# Side-chain changes in a nanobody designed against a Nocardioides Hpt domain

The target is an Hpt domain-containing protein from Nocardioides.

Target sequence: MEAVDRAVLERLADELGDHEAVVEIVRGYLDLLPSRLDELDIDPATETGDEATRPRRLAAHTLKSGAMLLGASALAGAAEQVEHGGGSVEAVRVEARSAARDWRRWLANALARNPRHQ

Starting nanobody, numbered sequentially along the chain: QVQLVESGGGLVQPGGSLRLSCAASGITDYALIMGWYRQAPGKQRELVARSIMIVSIKYADSVKGRFTISRDNDKSTVYLQMNSLKPEDTAVYYCNILAFSEESGKGEVSWGQGTQVTVSS

This is the structural model for those sequences.
């Protein structure tokens, strides 16, 4: 089962008329992914309320939005649960590993299709 | 729905400057890409500049050093500062945005209607 719907990526590339823009987005999201995941692990202090959980909720929201944009609905669903105070960070990490694998594969295929001379 | 309003085009002499603006409304999350493309008569639309949020800025080779893209997140506005304009910069300039739409549950690409830039002596 694929963690990333490649048709989403191809649709964005077609609508933008710019395949390399989508390549750069996917690379950028992958580069930021470890830090976003680490932000989910920030232990809420003994403080209660919105301020203690706000960094986790913001990190989860960012993961959700990027995942939906780039075709990773399972990762988006896991991140949404964490955003709303449920779910588990480990579930997000599992889905993130699967999505990252599929995004990297898509990047490799995109680069082989349109190699660049630099 | 995301709506884009472009402004700042016009007629200038070679060597002149213009500043294009593109104001976005209806964004329910952040815009992942904000960019500028142009299309001259008889040519395909081409990238001029794009900004991918907190990742990268890319310019077409033909405009590097002369054009600068910037954004004002408080106003949801992207700018293109165009200096040292040349006749070959004459084109319709289009703003575009890629943003997540919670209403549709997916990423949406939006295009402006275009603004004419004419560089002529």

All structures and binding changes described here are computational predictions, and none has been confirmed by measurement.

1. The complex between the target and the Lys58Phe variant is predicted to be less tight than that of the starting design, which remains the template for further changes. In CDR2, Lys58 forms a salt bridge with target Glu20, though it also lies near the like charge of target Arg116. Phenylalanine finds no lasting partner, and binder Arg50 loses its bridge to target Asp18. The lysine's attraction apparently outweighs its repulsion.

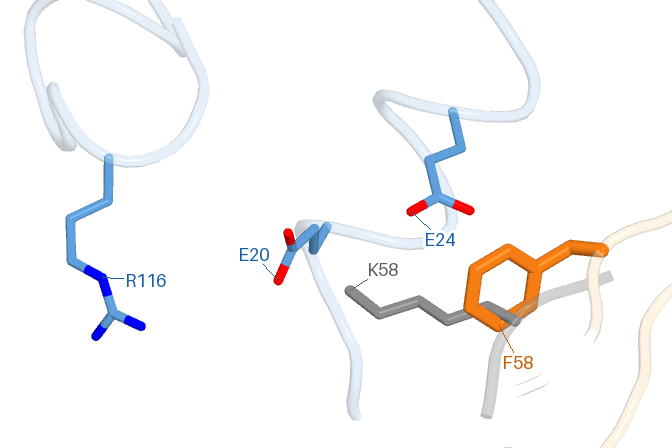
Lys58Phe near target Glu20, Glu24 and Arg116, with the old side chain gray, the new one orange and target residues blue. Here and below, any dashes link polar atoms that lie close in one sampled model; the text goes by what most predictions agree on, which may be fewer bonds.

2. Incorporating Asp29Glu is expected to boost affinity, and the variant becomes the template. In CDR1, Asp29 hydrogen-bonds to target His61 and Ser65, whereas the longer glutamate only grazes them in this model. Elsewhere, binder Ile33 and Leu98 gain contact with target Leu16, while binder Leu32 leaves target Leu69. The local contacts do not explain the gain, which may come from this resettling.

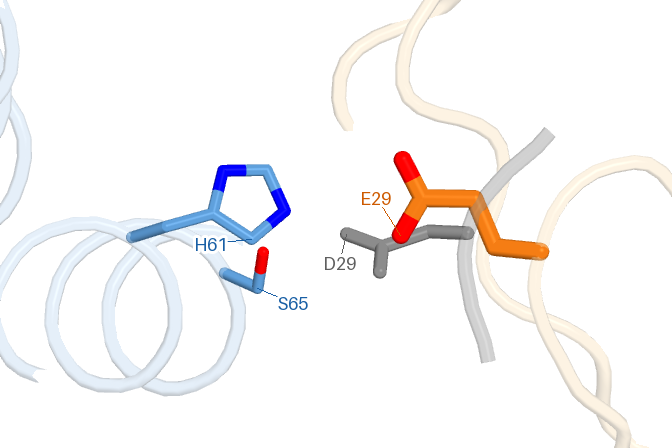
Asp29Glu beside target His61 and Ser65.

3. Together, Leu32Val, Arg50His and Glu102Gln hurt predicted binding, so the template stays. In CDR2, Arg50 forms salt bridges with target Asp18 and Glu24 and rests against Ala21; histidine retains only the Ala21 contact. Binder residue 32 trades target Ile25 for Leu69, and residue 102 loses a faint contact with target His61. The missing charge pairing is a plausible cause, although the step does not isolate it.

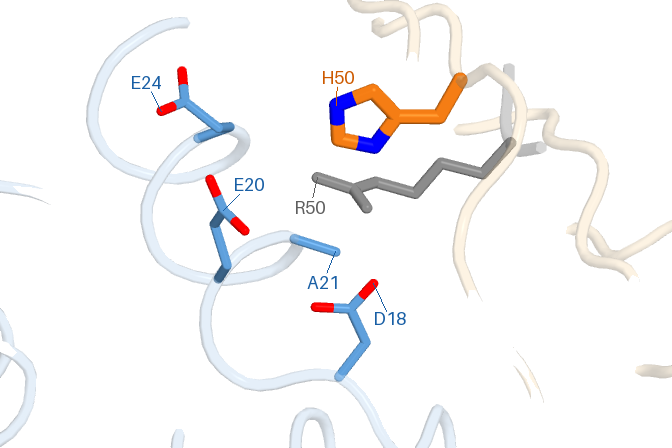
Arg50His with target Asp18, Glu20, Ala21 and Glu24.

4. The combination of Arg50Leu, Val55Thr and Gly105Leu seems to hurt greatly in the prediction and is discarded. Leucine at 50 cannot pair with the target's carboxylates and scarcely reaches its Ala21, and binder Tyr37 loses its hydrogen bond to target Asp18. Thr55 and Leu105 lie at the fringe of the interface, as their predecessors do, and offer little in return.

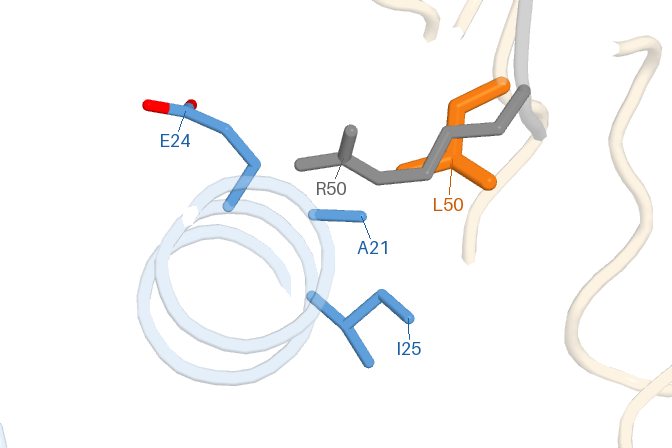
Arg50Leu near target Ala21, Glu24 and Ile25, with the template superposed on the variant's pose.

5. The complex with the Leu98Lys, Gly105Ala and Lys106Arg variant is predicted to be far weaker, and the template is kept. No reliable binding mode emerges, so the new contacts cannot be read. In the template, Leu98 of CDR3 sits against target Leu16 and Leu69, while residues 105 and 106 are peripheral. Placing a charge among those leucines is probably costly, but the other changes may contribute.

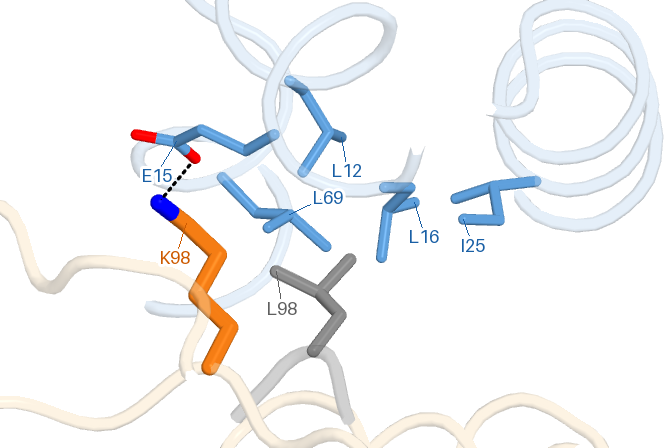
Leu98Lys with target Leu12, Glu15, Leu16, Ile25 and Leu69.

6. Incorporating Arg50Tyr is expected to reduce affinity sharply, and the change is dropped. The ring lies against target Ile25, the salt bridges to target Asp18 and Glu24 vanish, and the nanobody settles in a different position. Binder Tyr37 also loses its hydrogen bond to Asp18. As a lone change, this suggests that Arg50 helps hold the whole interface in register.

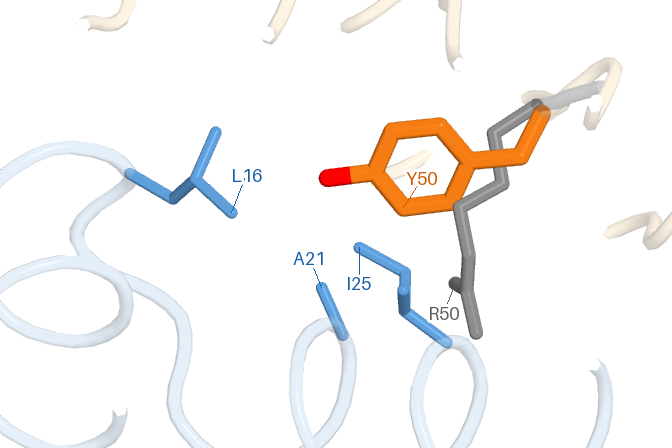
Arg50Tyr near target Leu16, Ala21 and Ile25, with the template superposed on the variant's pose.

7. The CDR3 changes Leu98Phe, Phe100Asn and Glu102Ser hurt modelled binding and are not retained. Phe98 keeps target Leu69 but exchanges Leu16 for Leu12. Asn100 touches target Leu69 in place of the Ser65 and Met68 covered by the phenylalanine, and Ser102 has no stable partner. The backbone hydrogen bond from binder Gly107 to target Arg11 also goes. A small polar amide may cover this largely greasy surface poorly, though its share of the loss is unknown.

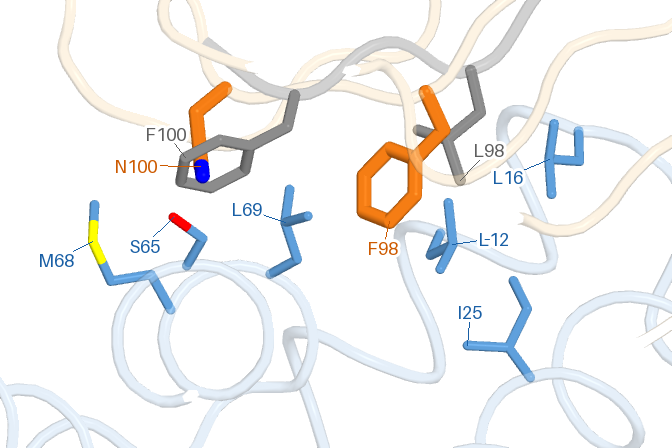
Leu98Phe and Phe100Asn with target Leu12, Leu16, Ile25, Ser65, Met68 and Leu69.

8. The Arg50Ser change seems to hurt badly by the computation, leaving the template as it is. The variant cannot be placed on the target with any certainty. Serine is short and neutral, so it presumably cannot span the gap to target Asp18 and Glu24 or complement their charge.

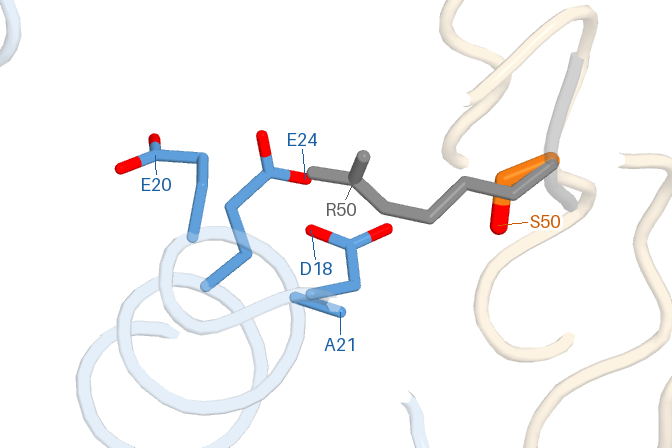
Arg50Ser near target Asp18, Glu20, Ala21 and Glu24, with the variant superposed on the template's pose.

9. The complex with the Gly105Trp variant is predicted to be much less tight, and the glycine stays. Gly105 in CDR3 only brushes target Met68. Tryptophan makes fuller contact with it, but binder Leu98 loses target Leu16. These contacts hardly account for so large a decline; the loop may depend on glycine's small size or backbone freedom.

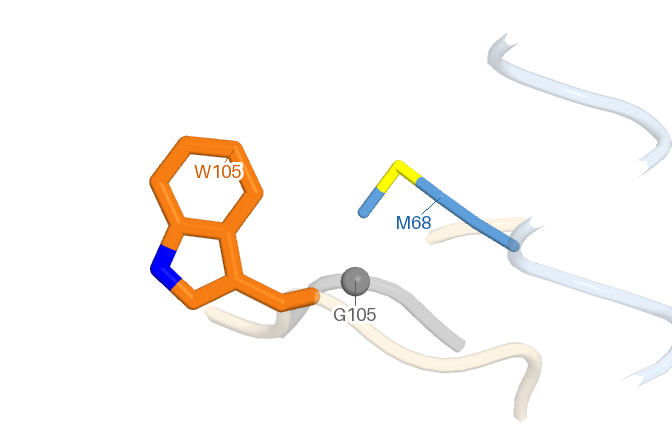
Gly105Trp beside target Met68.

10. Incorporating Arg50Leu, Ile52Arg and Lys58Ile is expected to lower affinity greatly, and the set is rejected. Leu50 forfeits the salt bridges and merely skims target Ile25. Residue 52 moves from target Glu24 and Ile25 to target Leu32, while Ile58 leans more fully on Glu24 than the lysine does. The nanobody is displaced, and an arginine elsewhere in CDR2 does not restore the charge pairing in this combination.

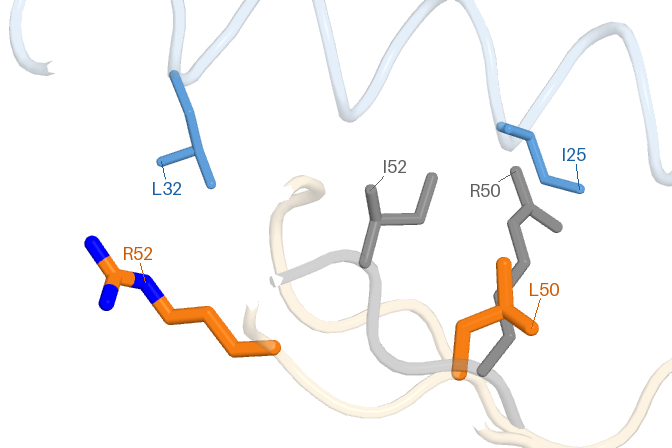
Arg50Leu and Ile52Arg near target Ile25 and Leu32, with the template superposed on the variant's pose.

11. The Arg50Val change severely hurts predicted binding and is set aside. Valine makes no persistent contact where arginine engages target Asp18, Ala21 and Glu24. The nanobody again moves, separating binder Leu32 from target Ile25 and binder Ile33 from target Leu16. Removing the polar anchor thus appears to disturb hydrophobic contacts as well.

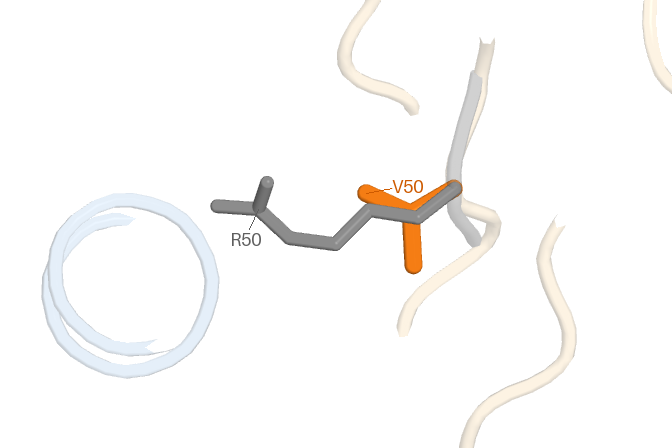
Arg50Val, with the template superposed on the variant's pose and no target residue near enough to draw.

12. The Ile33Leu change seems to help in the prediction, and this variant is the new template. In CDR1, isoleucine touches target Leu16 and Ile25, whereas leucine keeps only Leu16. Binder Ile54 gains target Gly28, and binder Ile52 releases target Glu24. Moving the side-chain branch away from the backbone preserves hydrophobicity and may let the neighboring loops seat more comfortably.

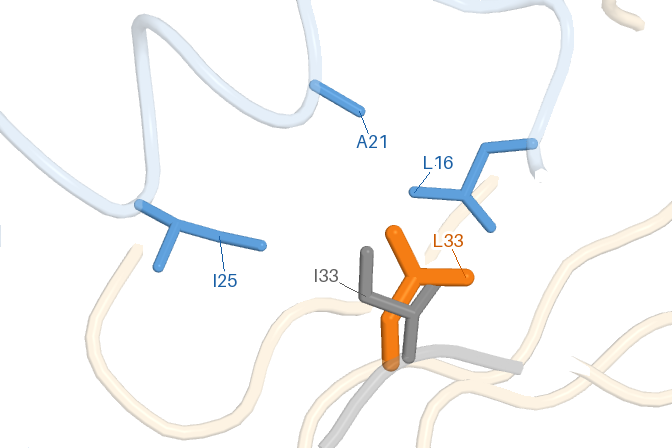
Ile33Leu with target Leu16, Ala21 and Ile25.

13. The complex with the Ile52Leu variant is predicted to be less tight, so isoleucine is retained. Ile52 in CDR2 fits against target Ala21 and Ile25. Leucine keeps Ile25 but swaps Ala21 for the charged Glu24, while binder Ile54 loses target Gly28 and binder Val55 loses Glu24. The exchange favored at position 33 is disfavored here, probably because of local shape.

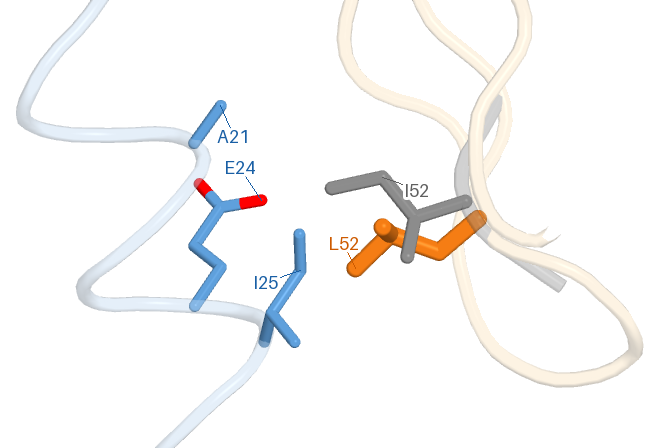
Ile52Leu with target Ala21, Glu24 and Ile25.

14. Incorporating Arg50Ile is expected to reduce affinity steeply, and the template stands. The arginine's salt bridge to target Asp18 disappears, leaving only glancing contacts with target Ala21 and Glu24. Binder Leu33, Ile52 and Ile54 lose target Leu16, Ala21 and Gly28, respectively. New hydrophobic contacts elsewhere evidently do not compensate.

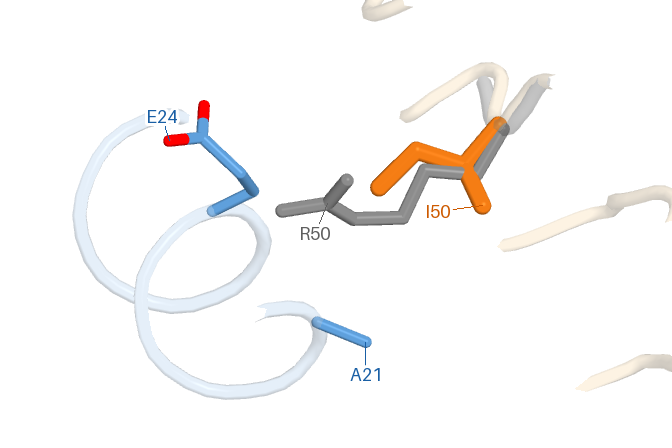
Arg50Ile near target Ala21 and Glu24, with the template superposed on the variant's pose.

15. The Tyr30Phe change is roughly neutral for predicted binding and is not adopted. Either ring at this CDR1 position makes only marginal contact with target Ser65. Target Gly28 passes from binder Ile54 to Val55, and binder Leu98 loses target Leu69. The tyrosine hydroxyl appears to contribute little.

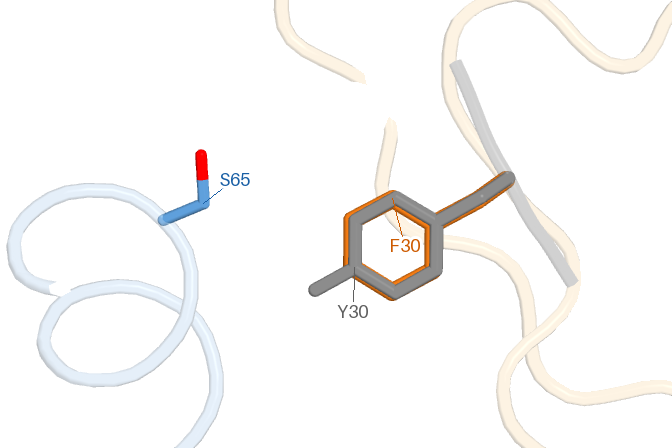
Tyr30Phe beside target Ser65.

16. The combination of Glu29Ser, Ile52Leu and Ile54Ala seems to hurt in the model and is not carried forward. In the current template, Glu29 hydrogen-bonds to target His61 and Ser65, and Ile54 covers target Gly28 and Leu32. Neither shorter replacement holds a partner, and Leu52 again trades target Ala21 for Glu24. Because Ile52Leu is unfavorable alone, the cost of the truncations cannot be separated.

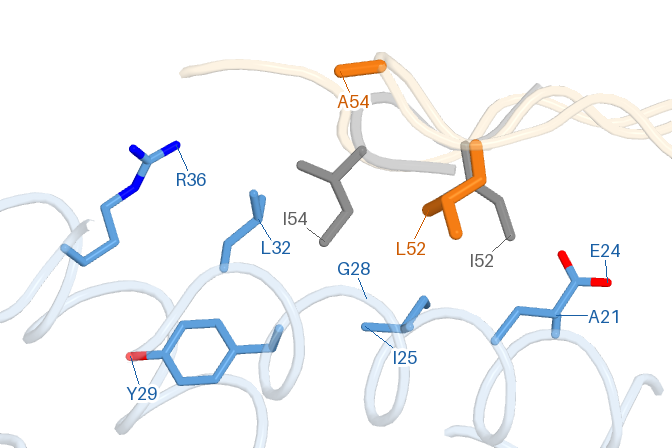
Ile52Leu and Ile54Ala with target Ala21, Glu24, Ile25, Gly28, Tyr29, Leu32 and Arg36.

17. The complex with the Arg50Lys, Lys58Asn and Val109Tyr variant is predicted to be far weaker, and the template is unchanged. No dependable arrangement of the partners is found. In the template, Arg50 and Lys58 pair with target Asp18 and Glu20, and Val109 in CDR3 lies against target Glu15 and Leu16. Lysine preserves the charge at 50 but lacks arginine's broad hydrogen-bonding group. That may matter, though the accompanying changes prevent a verdict on lysine itself.

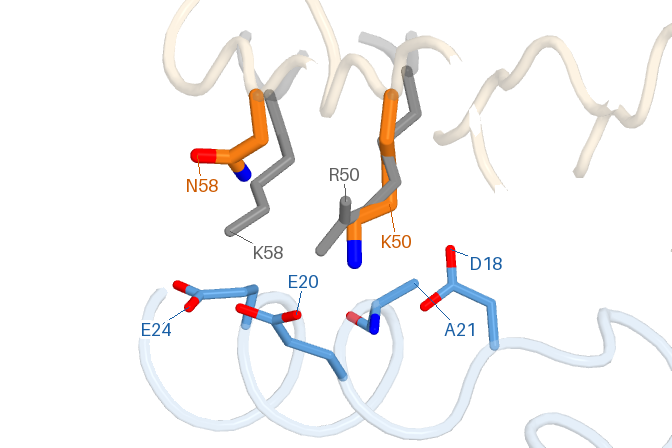
Arg50Lys and Lys58Asn near target Asp18, Glu20, Ala21 and Glu24, with the variant superposed on the template's pose.

18. Incorporating Tyr30Ser, Ser101Leu and Lys106Arg is expected to boost affinity, and all are carried forward. Ser30 gives up a marginal contact with target Ser65, and residue 101 has no regular partner before or after. In CDR3, Arg106 lies against target Arg11, which the lysine does not engage, and binder Leu98 moves from target Leu16 to Leu12. Arginines can stack despite their like charges, but the contacts do not clearly explain the gain, and no single change can be credited.

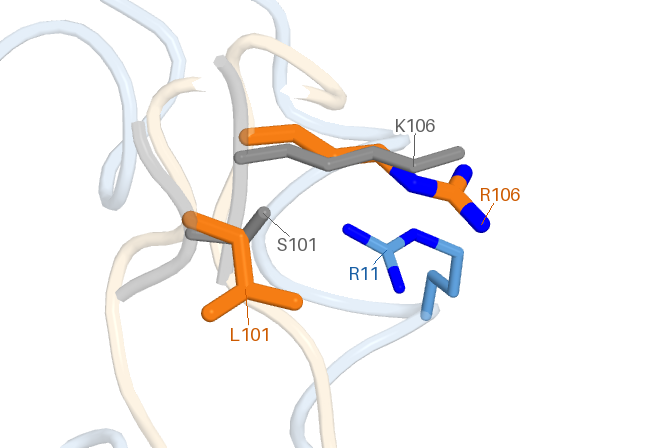
Lys106Arg and Ser101Leu, shown with target Arg11.

The best design overall comes from step 18 and carries Asp29Glu, Tyr30Ser, Ile33Leu, Ser101Leu and Lys106Arg. It is predicted to bind far better than the starting nanobody, with a confidently modelled interface.

Final sequence: QVQLVESGGGLVQPGGSLRLSCAASGITESALLMGWYRQAPGKQRELVARSIMIVSIKYADSVKGRFTISRDNDKSTVYLQMNSLKPEDTAVYYCNILAFLEESGRGEVSWGQGTQVTVSS

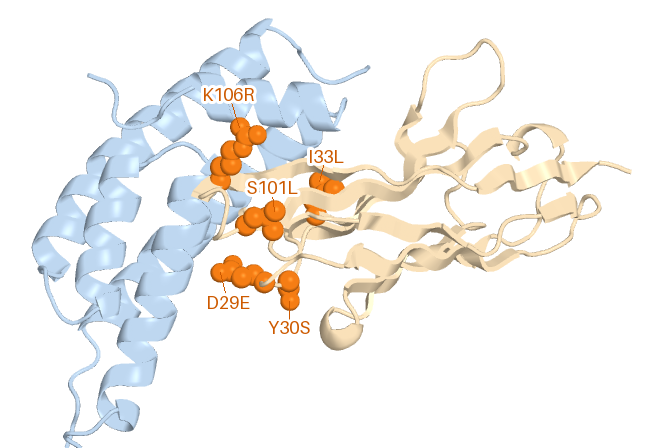
The whole final complex, with the target pale blue, the binder pale orange and side chains that differ from the start as orange spheres.

Against this target, the predictions most clearly favor arginine at binder position 50, reaching target Asp18 and Glu24, with binder Tyr37 also hydrogen-bonding to Asp18. Every variant lacking this arginine fares worse, and tyrosine, serine, valine and isoleucine each do so markedly on their own. Lysine is preferred to phenylalanine at 58, near target Glu20, and glutamate to aspartate at 29, near target His61.

The nonpolar contacts favor closely fitting hydrophobic side chains: leucine at binder 33 against target Leu16, and isoleucine at 52 against target Ala21 and Ile25. Binder Leu32, Ile54, Leu98 and Phe100 cover target Ile25, Leu32, Leu12, Leu69 and Met68 between them, although they are changed only in combinations. Binder Gly107 and Trp111 add hydrogen bonds to target Arg11 and the Glu15 backbone, and position 30 needs no aromatic ring.

The predictions argue against replacing Arg50, against leucine at 52 and against tryptophan at 105. More tentatively, they disfavor charged or polar side chains at 98 and 100, where the binder meets the target's hydrophobic surface.